# Substitutions in a minibinder against archease

The target is protein archease, from Archaea.

Target sequence: MNYEYLDTSTADLTIRAFGKDLKEAFTNSAMAVFNTMVDAGSVSEQEIKLVSKKAKDIKSLFYDFIEEIIYFHDAEGLVFKTVKVEDIDEKNNTLRAVFKGENFNPKKHKPKNNIKAITYYDMKISHKNSGFEIEFTLDL

Starting binder: GRRREPRSKYPFEFGGNDYVLAVEYWDDTGEIISLKSWQRDPDNPDSYHLANMTDDLLAAVLEVLAR

Modelled complex:
């Protein structure tokens, strides 16, 4: 199981994502966000976005990582199919990632949700025996 | 806030086809924002279409950038 959507109010969507390591958990979290916006299966990998982030701690790093998706969508009209988190440095709280997607096309893509923001205060990043779990909420 | 730099364009060949790599940069850091590959139509050489960035094409693109 890569991620699941949890029942919330009509104004919020809570996601629980899993990974064997932190890179995979970040990747699966982003994949859940992609599928919140559109059916990611309908998206072609025509534009590559290269993302580097540095933050004060791992929760802030995750916040900035997801916020970049919202930014690209709102500012550039992008929707995404895949992401690869190339590197996470937990000592320095940096990441590098490669996003693949294309501009939203209403003749091709059926919109799902508009995302206003990721919320910070209820975010949980847990290291468990089987890997990592990230639980976070999107404000719709 | 961040602004895009003007695009840089780099012609290259891959898999028997001609391409133009378009690169956008952040104006404050000079880091790469985005990559697109435009494939030239062999039947209409003044026309290009935006190519799917498969793993193999992306590898070729990254080699072009490393030159």
């Amino acid at each position: 199981m890569n991620y699941e959507y949890l029942d919330t109010s009509t104004a919020d969507l809570t996601i629980r994502a899993f990974g064997k390591d932190l890179k995979e958990a970040f990747t699966n979290s982003a994949m859940a966000v992609f599928n919140t916006m559109v059916d990611a299966g309908s998206v072609s990998e025509q534009e590559i976005k290269l993302v580097s982030k540095k933050a004060k701690d791992i929760k802030s790093l995750f916040y900035d990582f997801i916020e970049e998706i919202i930014y690209f969508h709102d500012a550039e009209g992008l929707v995404f199919k895949t992401v690869k988190v190339e590197d996470i440095d937990e000592k320095n709280n940096t990441l590098r990632a490669v996003f693949k997607g294309e501009n939203f096309n209403p003749k091709k893509h059926k919109p799902k949700n508009n995302i206003k923001a990721i919320t910070y205060y209820d975010m949980k990043i847990s290291h468990k025996n089987s890997g990592f779990e990230i639980e976070f909420t999107l404000d719709l | 806030g961040r602004r895009r730099e003007p695009r840089s364009k780099y012609p290259f060949e891959f898999g028997g086809n001609d391409y133009v790599l378009a690169v956008e940069y952040w104006d404050d850091t000079g880091e790469i924002i985005s990559l697109k590959s435009w494939q030239r139509d062999p039947d209409n050489p003044d026309s290009y279409h935006l190519a799917n960035m498969t793993d193999d094409l992306l590898a070729a693109v990254l080699e072009v950038l490393a030159r």

All structures and binding outcomes here are computed rather than measured.

## Arg4 to His

Binder loop residue Arg4 forms a salt bridge with target Glu76 but lies near the positive target Lys49. Is His likely to harm predicted binding?

Prediction: No, it is likely neutral, and the starting design remains the current lead. His4 makes no lasting contact, so losing an attraction may offset losing a repulsion.

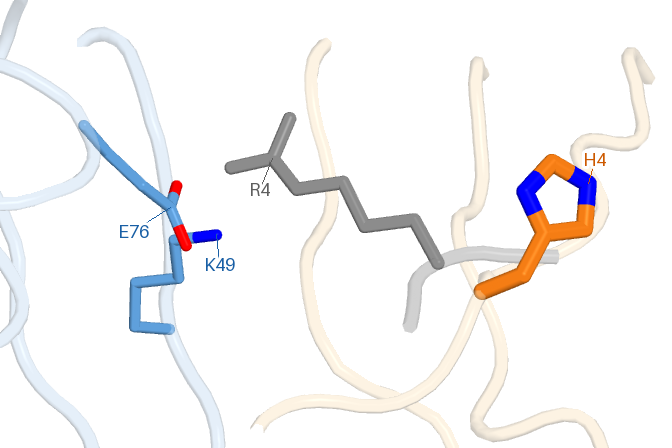
Arg4 to His near target Lys49 and Glu76, with the old side chain gray, the new one orange and target residues blue. Here and below, any dashes link polar atoms that lie close in one sampled model; the text counts only contacts that most of the models share.

## Arg2 to Tyr, Ser34 to Thr, Leu58 to Glu

In the binder, loop residue Arg2 lies near target Lys53, strand residue Ser34 rests against target Glu47 and Lys49, and helix residue Leu58 grazes target Ile48 and Lys100. Would ordering this variant be expected to give a better binder?

Prediction: No, an equivalent one, which is not kept. The binder sits differently and none of the new residues holds a contact, leaving the tie unexplained.

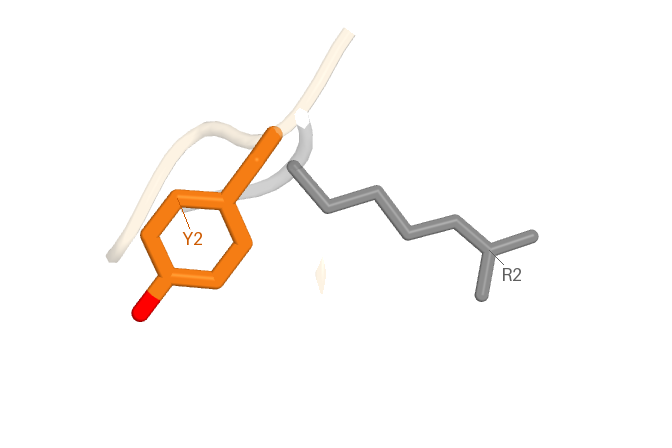
Arg2 to Tyr, with the old binder overlaid on the new pose.

## Leu35 to Thr

Binder strand residue Leu35 meets target Ile48 through both backbone hydrogen bonding and packing. Does the Thr variant show enhanced predicted affinity over the current lead?

Prediction: No, greatly diminished. No reliable bound arrangement emerges. The smaller, more polar Thr probably cannot replace leucine's hydrophobic contact.

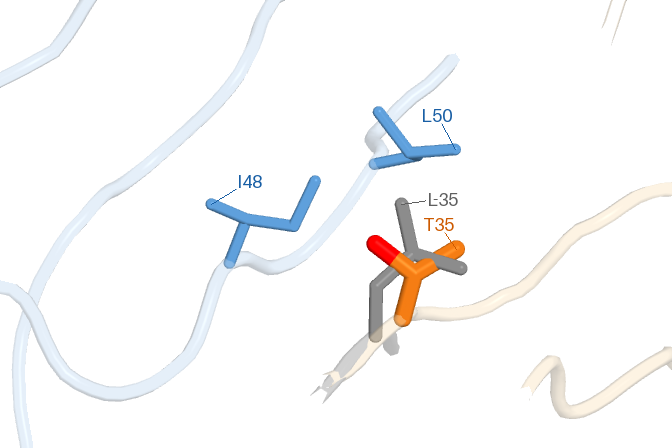
Leu35 to Thr beside target Ile48 and Leu50.

## Arg4 to Lys

Lys keeps the charge that binder Arg4 presents to target Glu76 and Lys49. Is this substitution expected to harm binding?

Prediction: No, it is likely neutral, and Arg4 stays. Lys4 finds no stable partner, which again suggests that the salt bridge is dispensable.

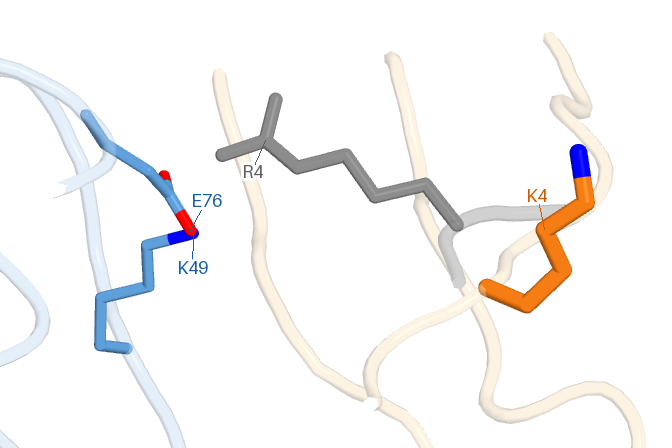
Arg4 to Lys near target Lys49 and Glu76.

## Leu50 to Val, Ala51 to Trp, Met53 to Phe

Binder strand residue Leu50 packs and hydrogen bonds with target Gln46. In the following loop, Ala51 brushes target Glu45 and Gln46, while Met53 touches target Ile48 and hydrogen bonds through its backbone to target Glu45 and Lys100. Would this variant be predicted to bind better?

Prediction: No, worse. The hydrogen bonds to target Gln46 and Lys100 disappear, and Trp51 adds little contact. These losses may outweigh a new salt bridge from binder Glu24 to target Lys49, but no single substitution can be blamed.

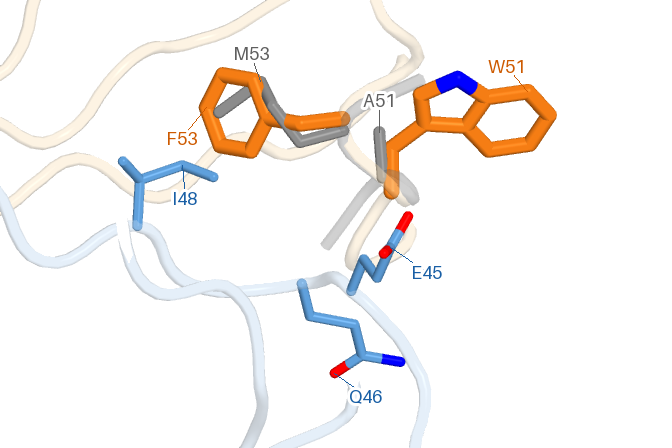
Met53 to Phe and Ala51 to Trp near target Glu45, Gln46 and Ile48.

## Leu50 to Phe

Binder Leu50 lies against target Gln46. Does Phe here enhance modelled affinity?

Prediction: No, it diminishes it. The binder cannot be placed with confidence, perhaps because the rigid ring fits poorly beside Gln46.

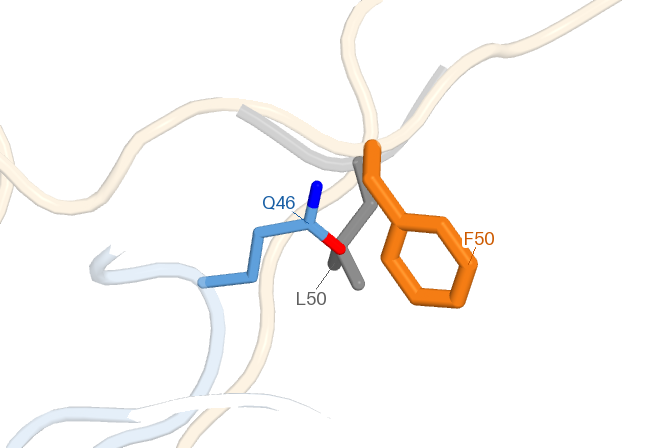
Binder Leu50 to Phe beside target Gln46.

## Ile32 to Pro

Binder Ile32, in the loop just before the strand that pairs with the target, touches target Leu50. Is Pro likely to harm predicted binding?

Prediction: No, it is likely beneficial, and this variant becomes the current lead. Pro32 keeps the contact, binder Leu35 now also reaches target Leu50, and binder Ser34 hydrogen bonds to target Glu47. Binder Glu24 no longer sits close to that like charge. Proline's restricted backbone may position the strand more favorably.

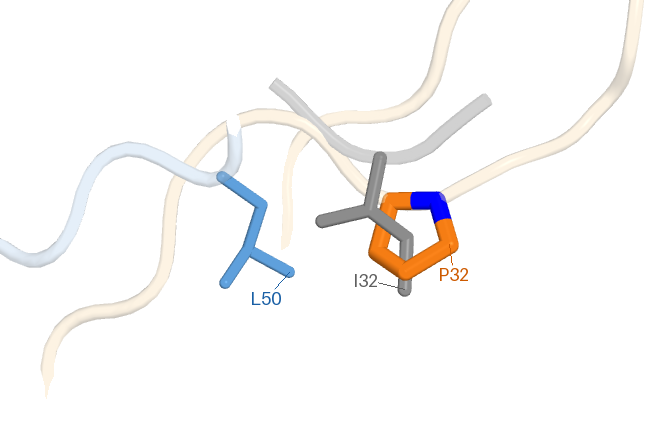
Ile32 to Pro beside target Leu50.

## Arg2 to His, Leu50 to Phe, Asp55 to Glu

Binder Arg2 now pairs with target Glu68, near Lys53. Binder Leu50 contacts target Gln46, and Asp55, in the binder's helix, forms a salt bridge with target Lys100. Should ordering this variant give a better predicted binder?

Prediction: No, a far worse one, with no dependable pose. Phe50 is unfavorable alone and probably contributes, but the shares of His2 and Glu55 cannot be separated.

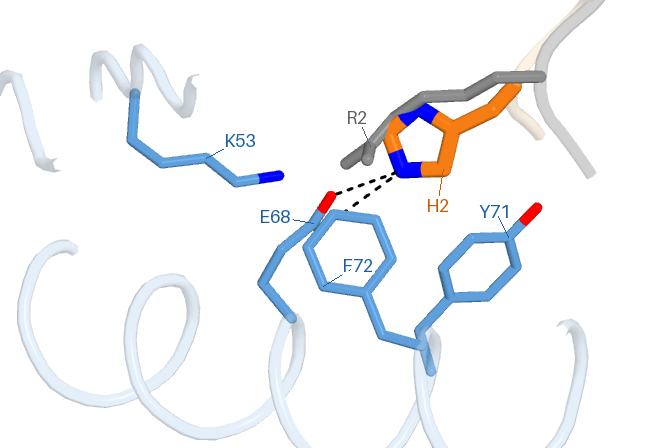
Arg2 to His near target Lys53, Glu68, Tyr71 and Phe72.

## Asp55 to Leu

Binder Asp55 offers its negative charge to target Lys100. Does the Leu variant show enhanced computed affinity?

Prediction: No, sharply diminished. Leu55 holds no contact, the binder shifts, and its Arg2 loses target Glu68. The salt bridge to Lys100 appears to anchor the pose.

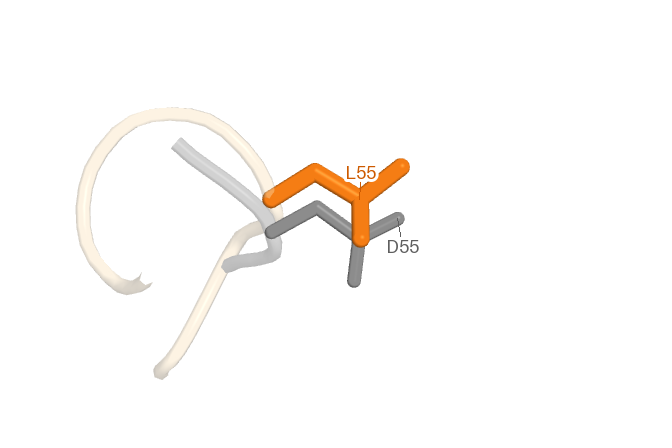
Asp55 to Leu, with the old binder overlaid on the new pose.

## Arg2 to Asp

Binder Arg2 is attracted by target Glu68 and repelled by target Lys53. Is reversing its charge expected to harm binding?

Prediction: No, it is likely neutral, and the current lead stands. Asp2 has no regular partner and binder Arg4 loses its bridge to target Glu76, suggesting that this loop contributes little.

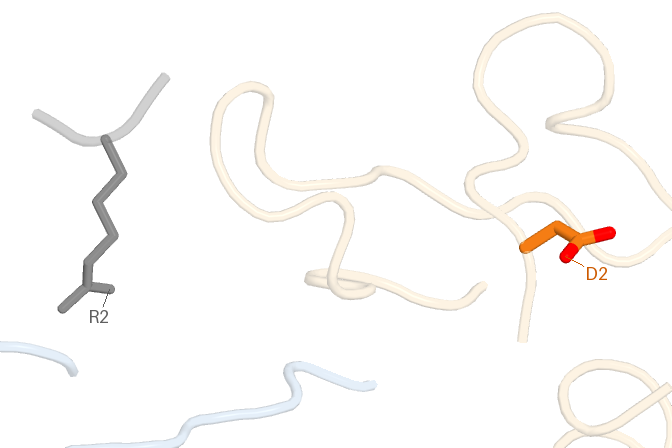
Arg2 to Asp, with the old binder overlaid on the new pose.

## Ile33 to Val

Binder strand residue Ile33 shares a backbone hydrogen bond with target Leu50. Would ordering the Val variant be expected to give a better binder?

Prediction: Yes, a better one, which becomes the current lead. The same bond persists, so the contacts do not explain the gain. Val may preserve the strand while fitting more easily.

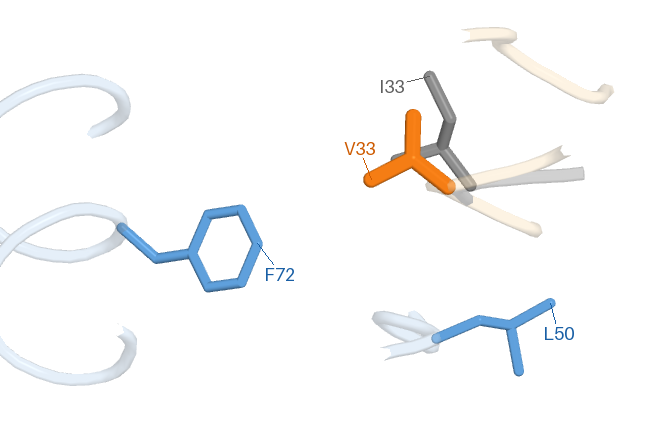
Ile33 to Val near target Leu50 and Phe72.

## Arg4 to Met, Ser34 to Tyr, Leu35 to Phe

Binder Arg4 now lacks a lasting contact. Binder Ser34 hydrogen bonds to target Glu47 and touches Lys49, while binder Leu35 nestles against target Ile48 and Leu50. Does this variant show enhanced predicted affinity?

Prediction: No, greatly diminished. No convincing complex forms. Two adjacent rings may crowd the paired strands, though neither is tested alone.

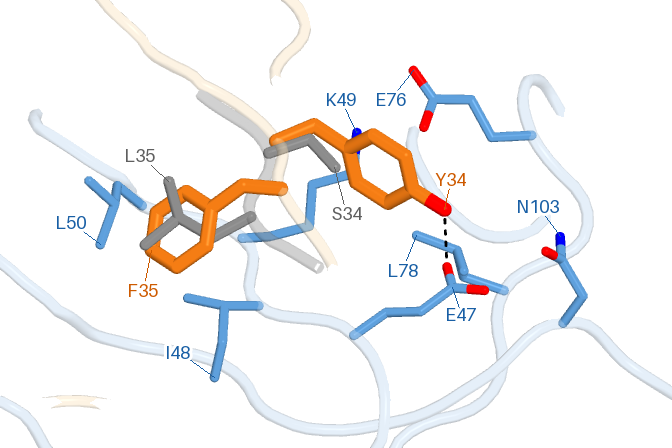
Ser34 to Tyr and Leu35 to Phe near target Glu47, Ile48, Lys49 and Leu50.

## Lys36 to Glu, Leu50 to Tyr, Leu58 to Val

Binder strand residue Lys36 forms a salt bridge with target Glu47, while binder Leu50 and Leu58 touch target Gln46 and Ile48, respectively. Are these substitutions likely to harm modelled binding?

Prediction: Yes, likely very harmful. Glu36 faces a like charge, Tyr50 loses the backbone hydrogen bond to Gln46, and Val58 keeps its contact. Repulsion and the lost bond may outweigh gains elsewhere, such as binder Trp26 meeting target Tyr71.

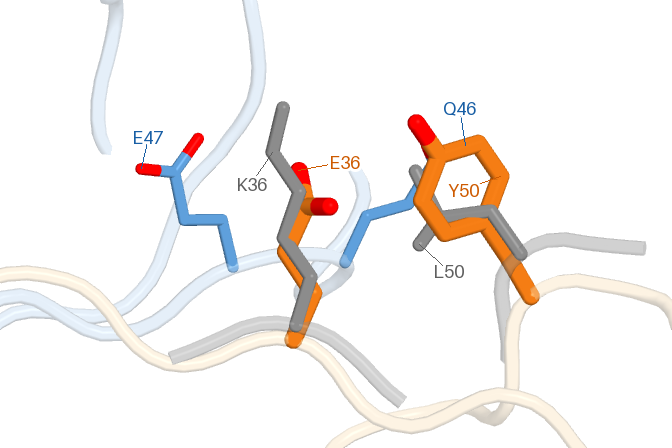
Binder Lys36 to Glu and Leu50 to Tyr near target Gln46 and Glu47.

## Pro32 to Val

Binder Pro32 rests on target Leu50. Would Val give a better predicted binder?

Prediction: No, a worse one. Val32 still touches target Leu50, but binder Leu35 no longer does. With Ile and Val both trailing Pro, backbone shape seems to matter more than hydrophobic bulk.

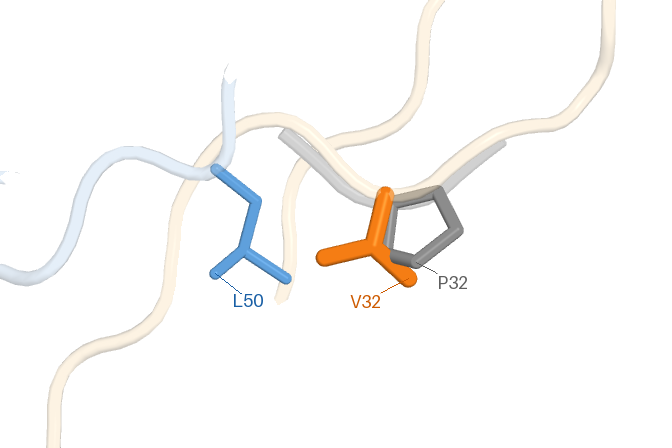
Pro32 to Val beside target Leu50.

## Leu35 to Ile

Binder Leu35 lies against target Ile48 and Leu50. Does its isomer Ile enhance computed affinity?

Prediction: No, it diminishes it. Both contacts and the backbone bond survive, leaving no obvious cause. Branching nearer the backbone may fit less snugly, which would also apply to Thr.

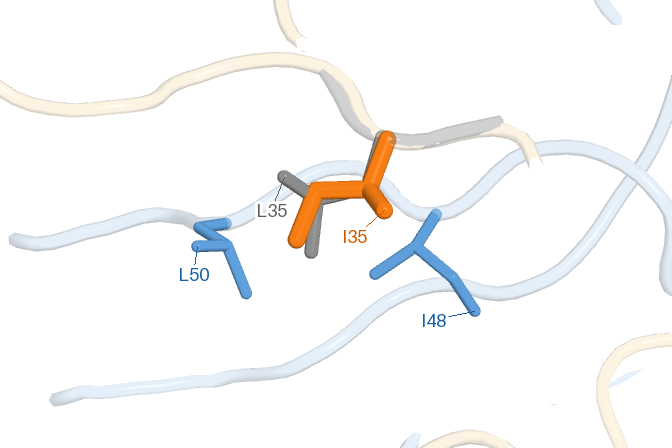
Leu35 to Ile beside target Ile48 and Leu50.

## Arg2 to His, Tyr25 to Leu, Met53 to Phe

Binder Arg2 sits by target Lys53, Glu68 and Tyr71, while binder strand residue Tyr25 has no consistent target contact. Binder Met53 touches target Ile48 and hydrogen bonds to Glu45 and Lys100. Is this combination expected to harm binding?

Prediction: No, it is likely beneficial, and it becomes the current lead. Phe53 keeps methionine's contacts and adds target Gln46, while His2 and Leu25 stay disengaged. Binder Ser34 gains a hydrogen bond to target Lys49, although binder Pro32 loses its packing and Lys36 its salt bridge. Phe53 may help, but it is never tested alone and also appears in the unfavorable variant with Val50 and Trp51.

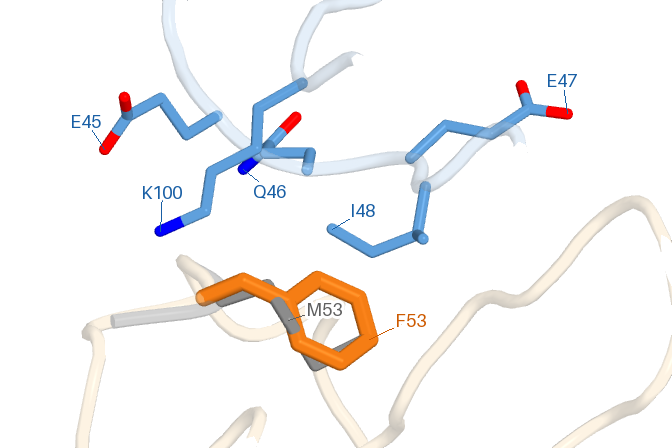
Met53 to Phe among target Glu45, Gln46, Glu47, Ile48 and Lys100.

## Thr54 to Ser

Binder loop residue Thr54 only skims target Lys100. Would ordering the Ser variant be expected to give a better binder?

Prediction: No, an equivalent one, so Thr54 stays. Ser54 is just as peripheral, suggesting that the methyl group matters little.

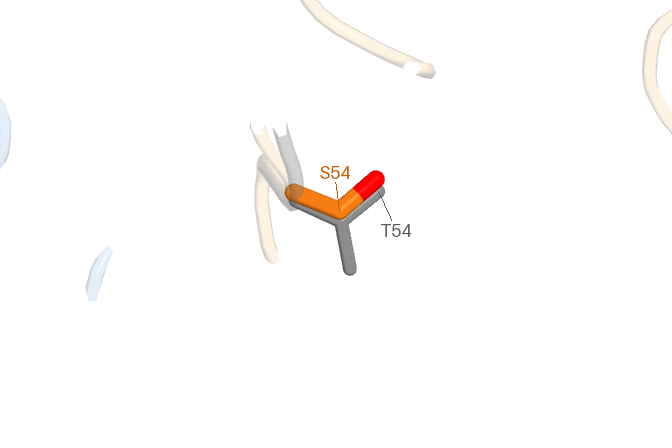
Thr54 to Ser in the binder.

## What this target wants from a binder

The best design carries Arg2 to His, Tyr25 to Leu, Ile32 to Pro, Ile33 to Val and Met53 to Phe. It is predicted to bind far better than the start, with a confidently modelled interface.

Best binder: GHRREPRSKYPFEFGGNDYVLAVELWDDTGEPVSLKSWQRDPDNPDSYHLANFTDDLLAAVLEVLAR

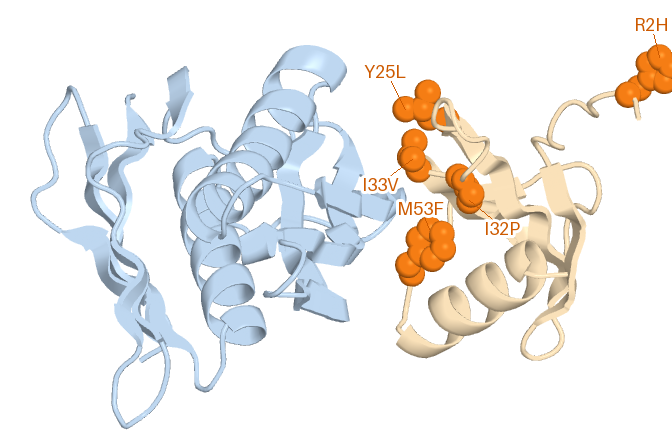
The final complex, with the target pale blue, the binder pale orange and substituted side chains as orange spheres.

The predictions favor a binder strand paired with the target strand spanning Gln46 to Leu50, with backbone bonds from binder Val33 to target Leu50 and from binder Leu35 to target Ile48. Along this binder segment they prefer Pro at 32, Val at 33 and specifically Leu at 35. A small polar residue at 34 and a positive one at 36 also appear suitable, on evidence from combined substitutions.

Nearby, they favor binder Leu50 against target Gln46 and a negative Asp55 opposite target Lys100. Hydrophobic binder residues at 53 and 58 cover target Ile48, and binder Asn52 hydrogen bonds to target Gln46.

The predictions discourage Thr or Ile at binder position 35, a ring at 50, an uncharged Leu at 55 and, less certainly, rings at 34 and 35 or an acid facing target Glu47. Binder positions 2 and 4 seem largely free to vary.